# Substitutions in an antibody Fv against a Clostridium immunity protein 63 domain

The binder covers a largely helical patch of its target, along with the nearby N-terminal loop. The target is an immunity protein 63 domain-containing protein from Clostridium, possibly a single domain of it, and the binder is an antibody Fv.

Target sequence: MIIESKLLKIIEDEIIKACRDEVKEGNSQELLGLEIQYFYDGEFADIGFKIIMFDNDEDEGYSIYKSLILDYQEIKESLLYIIGREEKANKYDTIRTIAKEIKEHIEKIEWNEIVQTSEEFYFDLVNYD

Starting Fv: VH: EVKLEESGGGLVQPGGSMKLSCAASGFSINDNTIDWVRQSPEKGLEWVAEIFVFGNIQAIHYAESVKGRFTVSRDDSKSSVYLQMNSLRAEDTGIYYCSGNFLEYWGQGTLVTVSA VL: QVVLTQSPGIMSASPGEKVTITCSASSSVSNMYWFQQKPGTSPKLWIYSTSNLESGVPARFRGSGSGTSYSLTISRMEAEDAATYYCQQQEYGSITFGGGTKLEIK

Computed backbone of the complex, before any changes:
């Protein structure tokens, strides 16, 4: 495991907060899925998460994406540091590994105790290009 | 070839000030770290400070024992990093190394002696 | 602040003996790094990311561990291995070294 427990907890707390902000409207909205998305093209790197929701009253789905590198100043420096530290030659493998560790960590949360979740609630790891 | 060269050490009285330099060649201080690590017989290796640069991000961290007294700065045009040390104490005595690329590359060190 | 405790502080080994140096962390860390230092020289990165040998390090060296418990092992001691070994962790914003283990040849 290459990501520190303290950083995983900070990321977990921000994902929880983002989900609570988006899945608010009593029982009408459900969290359908959480995707951890990563990207590296040799020059630009990103790791983030996508919240997928459904509003039962409006019969509509929507999603938002938040970049852990671009949208979270406290997390940005720590992630970029780990990328530089752990992979001397191939940052793509390090970025994917970090994203996988985040997904595996948040999968263990009892999400139905945090927000209303669908019966088909899912997690995924996605190469975002 | 990677090279790190410390300079600026010497004898200083308690309460005094001193500025150390670390000149880097053979690797970029951008997208990298430069650390100051000191060594004494009493404490062994002791991390002092780190500057991390990635793109337009610059972050600097200090050991608790030196916060408020020591300041790291850089000059990209000279590929150099500096350690300004103020309010020096006897326990700051030691060999000061600069180290690069997440503590992979090390200079030869410069001796700092804080003594009356 | 993660405190690293090395054991033993000093030890001797005969040529050909197996040597194990341990490093205990006060809280869980992601990886451990090891440095070799001989008198009058700068520390050298020896093992990075827990188990990877730096270029030029002999294959008789091994790093292992996870969480709070890490070790450096020499399968068969050689005279040139006599040195002080330091463990080190580098979580962002918090870098600490162990107190060192002085390894002597008998």
């Amino acid at each position: 495991m290459i990501i520190e427990s303290k950083l995983l907890k900070i990321i977990e707390d921000e994902i929880i907060k983002a989900c609570r902000d988006e899945v608010k409207e009593g029982n009408s909205q459900e969290l359908l899925g959480l995707e951890i998305q990563y990207f590296y093209d040799g020059e630009f790197a990103d790791i983030g998460f996508k919240i997928i929701m459904f509003d039962n009253d409006e019969d509509e789905g929507y999603s938002i994406y938040k970049s852990l590198i671009l949208d979270y100043q406290e997390i940005k420096e720590s992630l970029l540091y780990i990328i530089g530290r752990e992979e001397k030659a191939n940052k793509y493998d390090t970025i994917r590994t970090i994203a996988k560790e985040i997904k595996e960590h948040i999968e263990k949360i009892e999400w139905n105790e945090i927000v209303q979740t669908s019966e088909e609630f899912y997690f995924d790891l996605v190469n975002y290009d | 070839e990677v090279k790190l060269e410390e300079s600026g050490g010497g004898l200083v009285q308690p309460g005094g000030s001193m500025k150390l330099s670390c000149a880097a060649s053979g690797f970029s201080i951008n997208d990298n770290t430069i650390d100051w690590v000191r060594q004494s017989p009493e404490k062994g290796l002791e991390w002092v400070a780190e500057i991390f640069v990635f793109g337009n991000i610059q972050a600097i961290h200090y050991a608790e024992s030196v916060k408020g007294r020591f300041t790291v700065s850089r000059d990209d045009s000279k590929s150099s990093v500096y350690l300004q040390m103020n309010s020096l104490r006897a326990e700051d005595t030691g060999i000061y190394y600069c180290s690069g690329n997440f503590l992979e590359y090390w200079g030869q060190g410069t001796l700092v002696t804080v003594s009356a | 602040q993660v405190v690293l405790t090395q054991s033993p502080g000093i030890m001797s080994a005969s040529p050909g003996e197996k040597v194990t140096i341990t490093c205990s962390a006060s809280s869980s860390v992601s990886n451990m790094y090891w440095f070799q230092q001989k008198p009058g020289t700068s520390p050298k990165l020896w093992i990075y990311s827990t188990s990877n040998l730096e270029s030029g390090v002999p294959a008789r060296f091994r790093g292992s561990g996870s969480g709070t418990s890490y070790s450096l092992t020499i399968s068969r001691m050689e005279a040139e291995d006599a040195a002080t070994y330091y463990c080190q962790q580098q979580e962002y914003g918090s870098i600490t070294f162990g107190g060192g283990t002085k390894l002597e040849i008998k």

Binder residues carry the prefix H: (heavy chain) or L: (light chain), and target residues have none. Numbering runs sequentially along each chain. Every structure and every effect on binding described here is a computed prediction, not a measurement. Each step modifies the current lead, the best design up to that point.

## Step 1: tyrosine in place of H:Phe52 and H:Phe102, asparagine in place of H:Phe54

H:Phe52 rests on Leu80 and Tyr81, H:Phe54 on Leu80, and H:Phe102 on Tyr81, Gly84 and Arg85. How do more polar side chains fare?

Predicted binding is weaker, and the starting design remains the current lead. The variant cannot be placed reliably, but added polarity may suit these largely nonpolar contacts poorly.

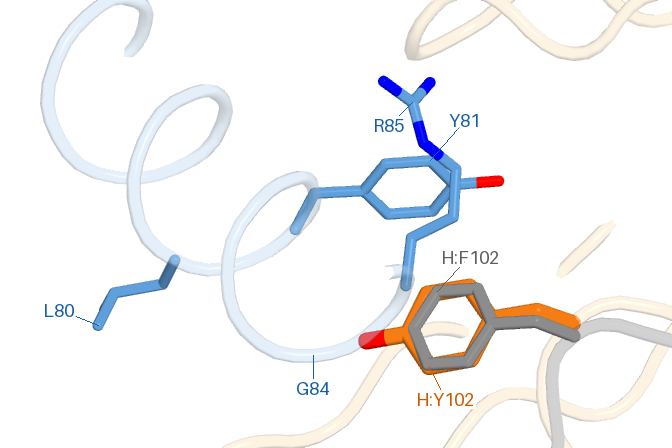
Tyrosine (orange) in place of H:Phe102 (gray), with target residues Leu80, Tyr81, Gly84 and Arg85 in blue. The close-ups each come from a single predicted structure, whose polar contacts are dashed; only those that persist from model to model count as bonds in the text.

## Step 2: valine in place of H:Phe52, lysine in place of L:Glu91, histidine in place of L:Tyr92

H:Phe52 covers Leu80 and Tyr81, and L:Glu91 touches Glu4. L:Tyr92 lies against Glu77, Ser78 and Tyr81, hydrogen-bonding to Glu77. What do two smaller side chains and a charge reversal do?

They are predicted to weaken binding greatly and are dropped. The new contacts are uncertain, though lost aromatic packing around Tyr81 may outweigh any attraction between lysine and Glu4.

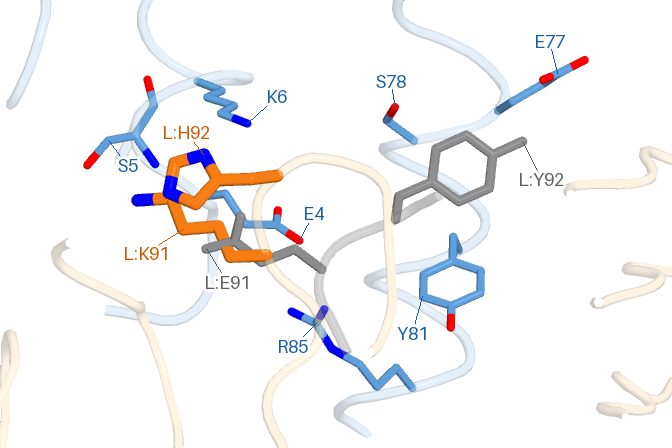
Histidine in place of L:Tyr92 and lysine in place of L:Glu91, overlaid on the earlier pose near Glu4, Glu77 and Tyr81.

## Step 3: leucine in place of L:Gln90, aspartate in place of L:Tyr92

L:Gln90 meets Arg85 through packing and a backbone hydrogen bond, while L:Tyr92 spans Glu77, Ser78 and Tyr81. What follows from changing both?

The variant underperforms badly in silico and is discarded. No dependable arrangement emerges, but aspartate plausibly puts negative charge beside Glu77 while giving up the ring's packing.

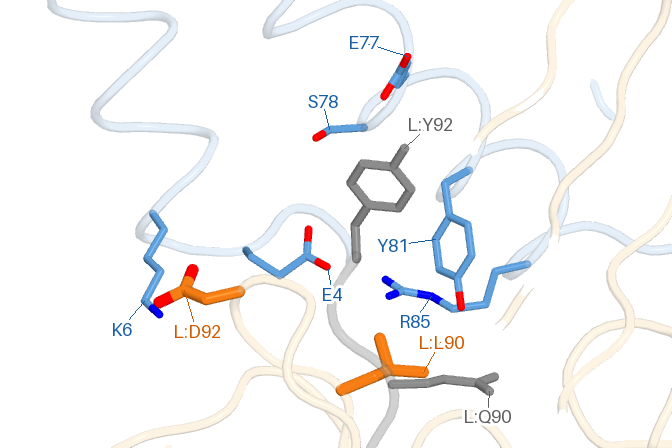
Aspartate in place of L:Tyr92 and leucine in place of L:Gln90, overlaid on the earlier pose near Glu77, Tyr81 and Arg85.

## Step 4: tyrosine in place of H:Phe54, glycine in place of L:Ser30, glutamine in place of L:Tyr33

H:Phe54 touches Leu80. L:Ser30 contacts Ile2 and hydrogen-bonds to the backbone of Ile3 and Glu4, while L:Tyr33 hydrogen-bonds to Glu86. How does the interface respond?

Predicted binding is stronger, making this the current lead. H:Tyr54 stays on Leu80, L:Gly30 only grazes Met1 and Ile2, and L:Gln33 has no lasting contact. L:Glu91 gains a salt bridge to Lys6, which may help offset the lost hydrogen bonds, but no single substitution can be credited.

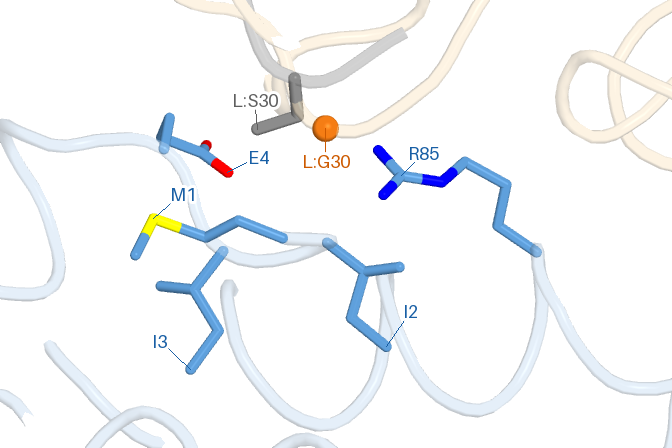
Glycine in place of L:Ser30, with Met1 through Glu4 and Arg85.

## Step 5: lysine in place of H:Tyr54, proline in place of L:Tyr92

H:Tyr54 lies on Leu80, and L:Tyr92 on Glu77, Ser78 and Tyr81. What happens without these aromatic rings?

The step is predicted to destabilize the complex severely, so both tyrosines stay. The geometry is unresolved, although proline may distort its loop in addition to removing packing surface.

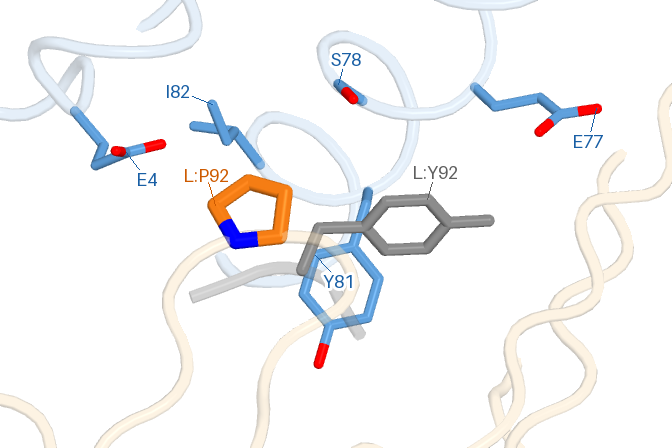
Proline in place of L:Tyr92, near Glu77, Ser78 and Tyr81.

## Step 6: proline in place of L:Gly30, tyrosine in place of L:Gln33

L:Gly30 brushes Met1 and Ile2, and L:Gln33 has no consistent partner. What comes of a more rigid residue and the original tyrosine?

The pair is predicted to boost binding and is carried forward. L:Pro30 nestles against Ile2 and Glu4, and L:Tyr33 against Arg85. Both add packing, and proline may also steady the loop.

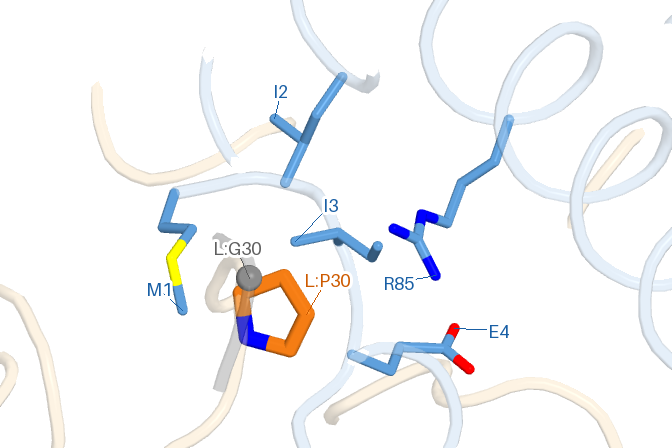
Proline in place of L:Gly30, with Met1 through Glu4 and Arg85.

## Step 7: glutamine in place of H:Glu104, aspartate in place of L:Glu54

Both glutamates form salt bridges with Lys88, and H:Glu104 also leans on it. What if one is neutralized and the other shortened?

The variant underperforms in silico and is set aside. L:Asp54 keeps its bridge, but H:Gln104 scarcely reaches Lys88, and L:Asn31 loses a hydrogen bond to Glu86. The missing charge pair is a likely contributor.

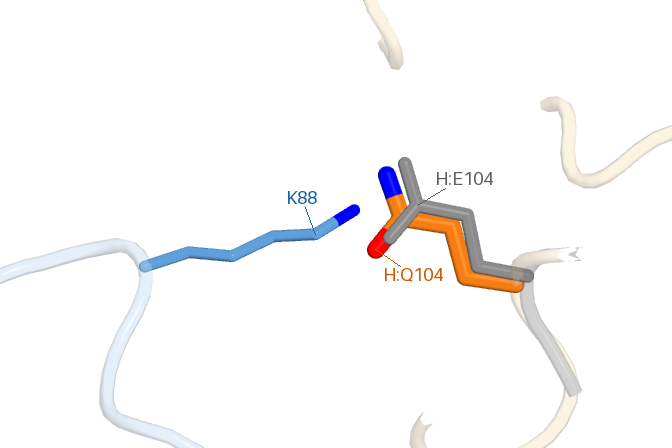
Glutamine in place of H:Glu104, beside Lys88.

## Step 8: leucine in place of H:Phe102, valine in place of L:Glu54

H:Phe102 covers Tyr81, Gly84 and Arg85, while L:Glu54 pairs with Lys88. How do aliphatic side chains compare?

Predicted binding is far weaker, leaving the current lead unchanged. The binder's position is uncertain, but valine cannot form a salt bridge, and leucine may cover the helix at Gly84 less well than a flat ring.

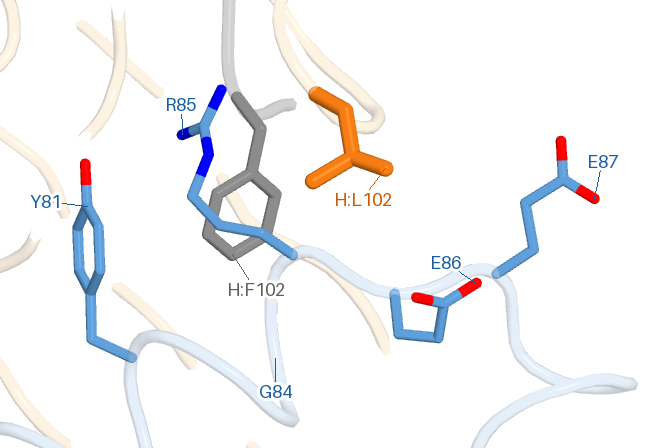
Leucine in place of H:Phe102, near Tyr81, Gly84 and Arg85.

## Step 9: valine in place of H:Ile34, serine in place of L:Pro30, alanine in place of L:Glu54

H:Ile34 makes no lasting target contact, L:Pro30 touches Ile2 and Glu4, and L:Glu54 bridges to Lys88. What does trimming all three do?

It is predicted to diminish binding sharply, and none is kept. H:Val34 and L:Ala54 do not engage the target, and L:Ser30 retains only Ile2. L:Tyr33 gains a hydrogen bond to Arg85, but L:Asn31 loses its bond to Glu86, and L:Glu91 sits near the like-charged Glu4. The lost salt bridge and poorer N-terminal fit probably both count.

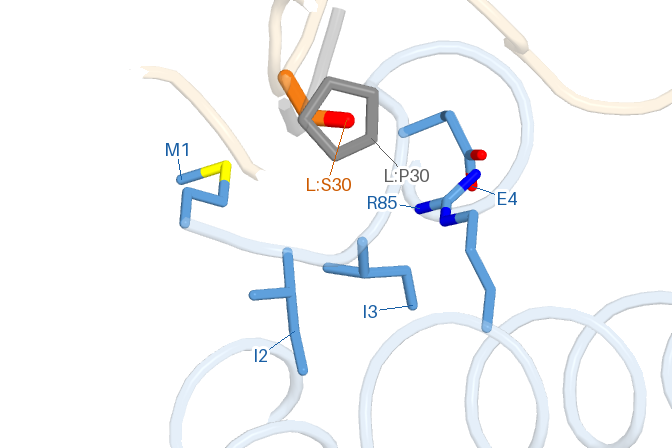
Serine in place of L:Pro30, with Met1 through Glu4 and Arg85.

## Step 10: glutamate in place of H:Tyr54, serine in place of L:Tyr92

In the current lead, H:Tyr54 touches Leu80 and hydrogen-bonds to Tyr40. L:Tyr92 covers Glu77, Ser78 and Tyr81, with hydrogen bonds to Glu77 and, through its backbone, Glu4. How do other polar residues perform?

They underperform by a wide margin in silico and are rejected. Their contacts cannot be assigned, but hydrogen-bonding ability seems a poor replacement for aromatic surface.

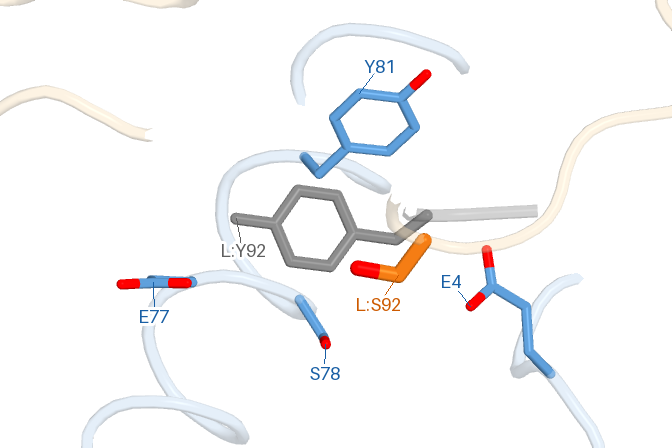
Serine in place of L:Tyr92, overlaid on the earlier pose with Glu4, Glu77, Ser78 and Tyr81.

## Step 11: leucine in place of H:Ile57, methionine in place of L:Pro30

H:Ile57 contacts Glu77, and L:Pro30 contacts Ile2 and Glu4. What is the effect of two nonpolar exchanges?

They are predicted to weaken binding and are not retained. H:Leu57 still meets Glu77, and L:Met30 reaches Met1, Ile3 and Glu4. These contacts do not explain the decline, though losing proline's rigidity might.

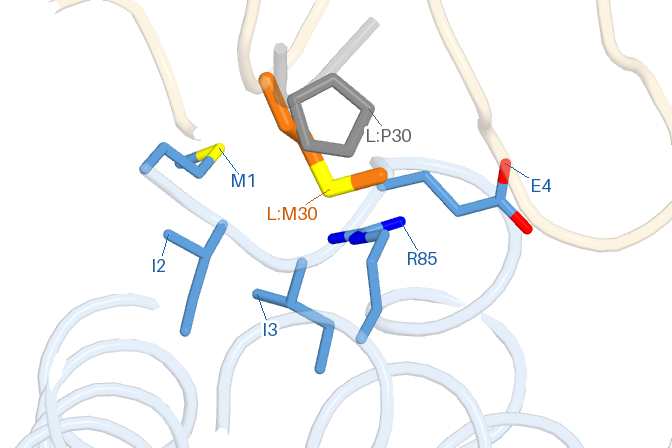
Methionine in place of L:Pro30, with Met1 through Glu4 and Arg85.

## Step 12: threonine in place of H:Phe102, phenylalanine in place of L:Tyr33

Both existing rings press against Arg85, and H:Phe102 also covers Tyr81 and Gly84. What results from removing one ring and the other's hydroxyl?

Predicted binding is much weaker, so the current lead stands. With no trustworthy placement, the lost ring is only the likelier cause, being the larger chemical change.

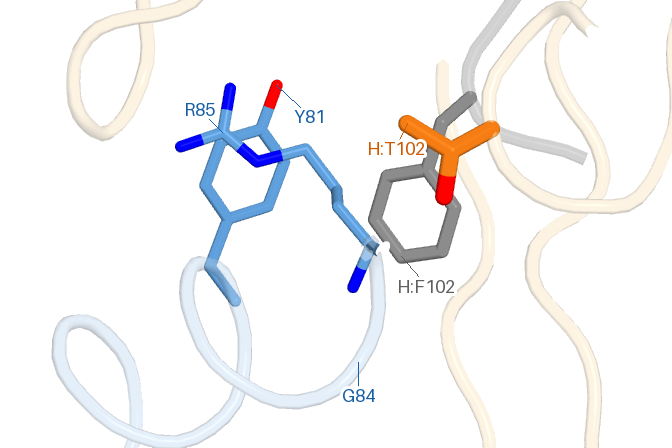
Threonine in place of H:Phe102, near Tyr81, Gly84 and Arg85.

## Step 13: threonine in place of H:Phe102, tryptophan in place of L:Gln90

H:Phe102 spans Tyr81, Gly84 and Arg85, while L:Gln90 touches Arg85 and bonds to it through the backbone. What if aromatic bulk moves from one position to the other?

This is predicted to destabilize the complex greatly and is dropped. The binding mode is unclear. Tryptophan apparently cannot make up for the missing phenylalanine, and may itself crowd Arg85.

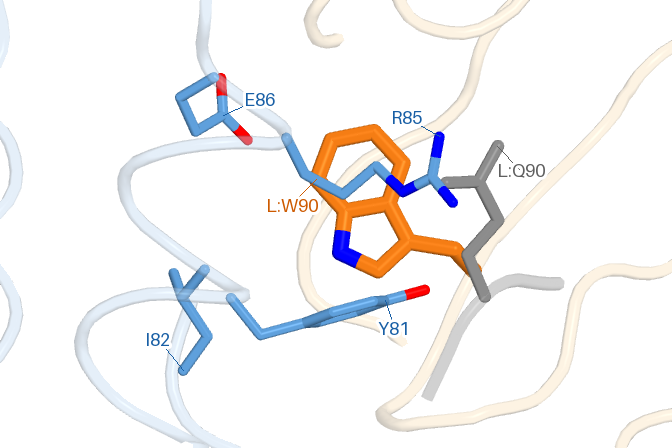
Tryptophan in place of L:Gln90, near Tyr81, Ile82, Arg85 and Glu86.

## Step 14: serine in place of H:Leu103, glutamine in place of L:Asn31

H:Leu103 has no persistent target contact, and L:Asn31 hydrogen-bonds to Glu86. What do a small polar residue and a longer amide bring?

The variant outperforms the current lead in silico and replaces it. H:Ser103 stays off the target, L:Gln31 hydrogen-bonds to the backbone of Met1, and H:Tyr54 gains contact with Glu43. Glutamine's reach may help secure the N-terminus, though serine could act indirectly.

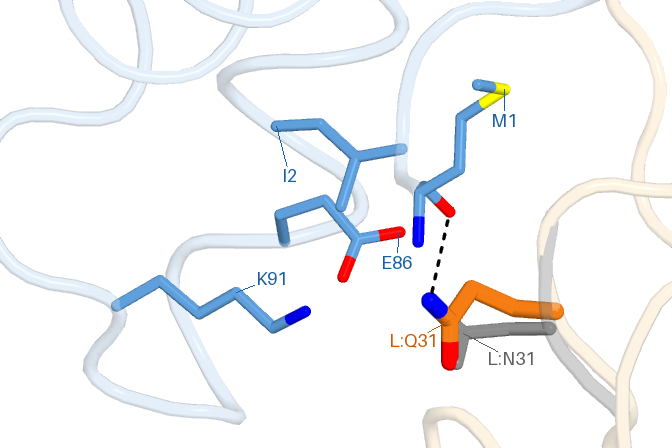
Glutamine in place of L:Asn31, with Met1, Ile2, Glu86 and Lys91.

## Step 15: tryptophan in place of H:Phe52, phenylalanine in place of L:Tyr92

H:Phe52 rests on Leu80 and Tyr81. L:Tyr92 covers Glu77, Ser78 and Tyr81 and hydrogen-bonds to Glu77 and Glu4. How do different aromatic rings fare?

They are predicted to strengthen binding, and both join the current lead. H:Trp52 extends over Glu77 as well as Leu80 and Tyr81, while L:Phe92 keeps the packing without either hydrogen bond. H:Tyr54 loses contacts with Tyr40, Gly42 and Glu43. Broader coverage of the helix appears to outweigh these losses.

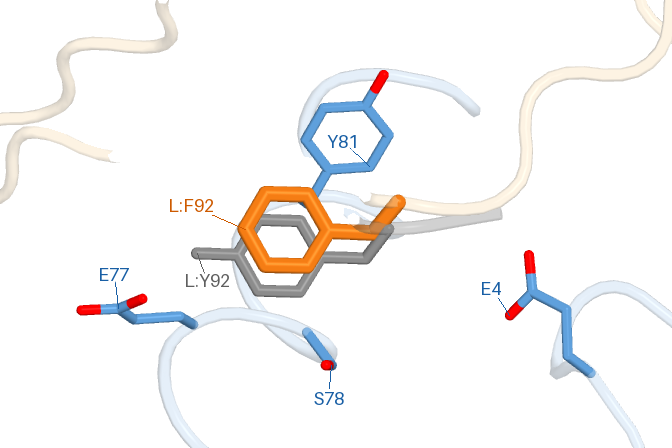
Phenylalanine in place of L:Tyr92, with Glu4, Glu77, Ser78 and Tyr81.

## Step 16: phenylalanine in place of H:Glu50, histidine in place of H:Ile57

H:Glu50 touches and hydrogen-bonds to Tyr81, and H:Ile57 lies along Lys76 and Glu77. What happens with rings at both positions?

Predicted binding is far weaker, and neither is kept. The binder docks differently, with H:Phe50 against Tyr81 and Arg85, and H:His57 against Phe44. Added bulk and the lost hydrogen bond may disfavor the earlier fit.

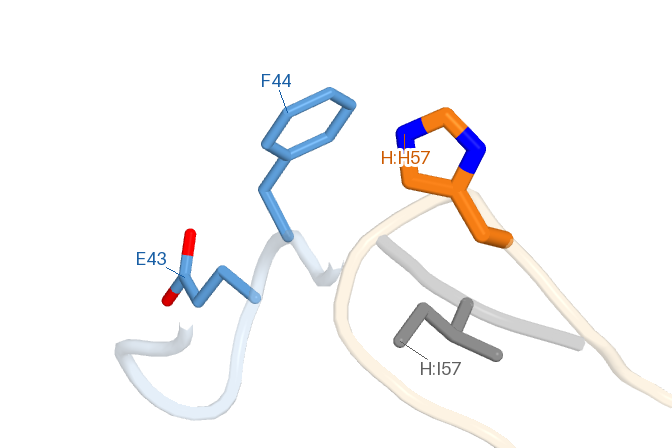
Histidine in place of H:Ile57, near Glu43 and Phe44, with the old binder overlaid on the new pose.

## Step 17: aspartate in place of L:Tyr48, asparagine in place of L:Glu91

The framework residue L:Tyr48 rests on Lys88 and Ala89, and L:Glu91 forms a salt bridge with Lys6. What does relocating a negative charge do?

It is predicted to diminish binding and is not adopted. L:Asp48 bridges to Lys88 and touches Ala89, but H:Glu104 loses its own bridge. L:Asn91 contacts Glu4 instead of Lys6, and among other gains and losses, L:Tyr33 loses a hydrogen bond to Glu86. The new salt bridge probably just displaces an existing one, while the bridge to Lys6 goes unreplaced.

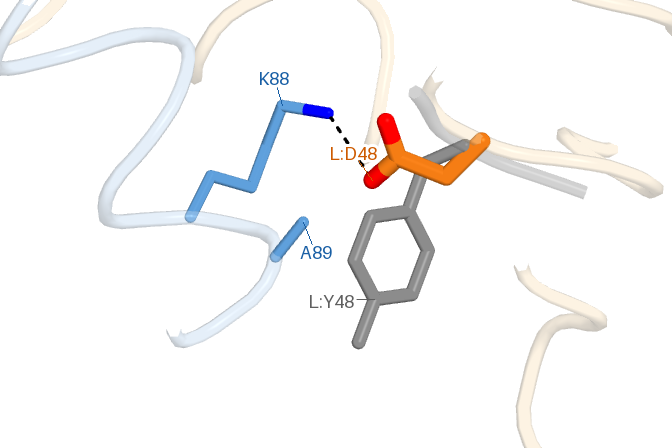
Aspartate in place of L:Tyr48, beside Lys88 and Ala89.

## The resulting design

The best design comes from step 15, and its predicted binding is far stronger than that of the start, with a confidently modelled interface. It differs from the starting Fv at H:Trp52, H:Tyr54, H:Ser103, L:Pro30, L:Gln31 and L:Phe92.

Final Fv: VH: EVKLEESGGGLVQPGGSMKLSCAASGFSINDNTIDWVRQSPEKGLEWVAEIWVYGNIQAIHYAESVKGRFTVSRDDSKSSVYLQMNSLRAEDTGIYYCSGNFSEYWGQGTLVTVSA VL: QVVLTQSPGIMSASPGEKVTITCSASSSVPQMYWFQQKPGTSPKLWIYSTSNLESGVPARFRGSGSGTSYSLTISRMEAEDAATYYCQQQEFGSITFGGGTKLEIK

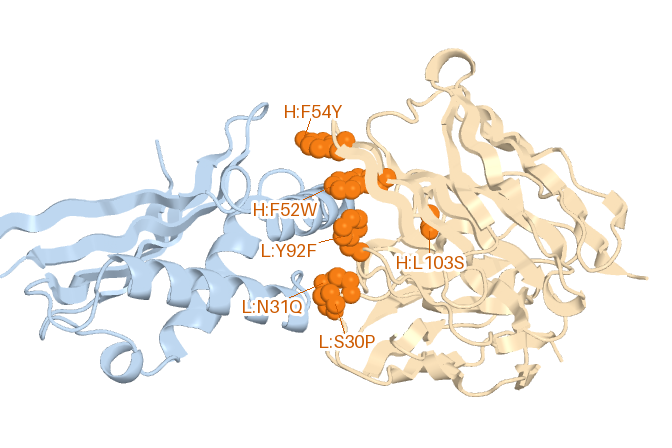
The whole final complex, with the target pale blue, the binder pale orange, and side chains that differ from the start as orange spheres.

## What this target wants from a binder

Because substitutions always come in groups, preferences at single positions are inferences. The predictions favor aromatic packing around Tyr81: H:Trp52 over Glu77 and Leu80, H:Phe102 over Gly84 and Arg85, and phenylalanine or tyrosine at L:92. They also favor a ring at H:54 against Leu80, with H:Glu50 hydrogen-bonding to Tyr81.

Around this core, the favored designs keep H:Glu104 and L:Glu54 paired with Lys88, L:Tyr48 beside that lysine, and L:Glu91 paired with Lys6. L:Gln90 and L:Tyr33 flank Arg85, while a rigid L:Pro30 and the long amide of L:Gln31 suit the N-terminal loop.

The predictions disfavor small, aliphatic or charged replacements for the central rings, added bulk at H:50 or L:90, and removal of the acids facing the lysines.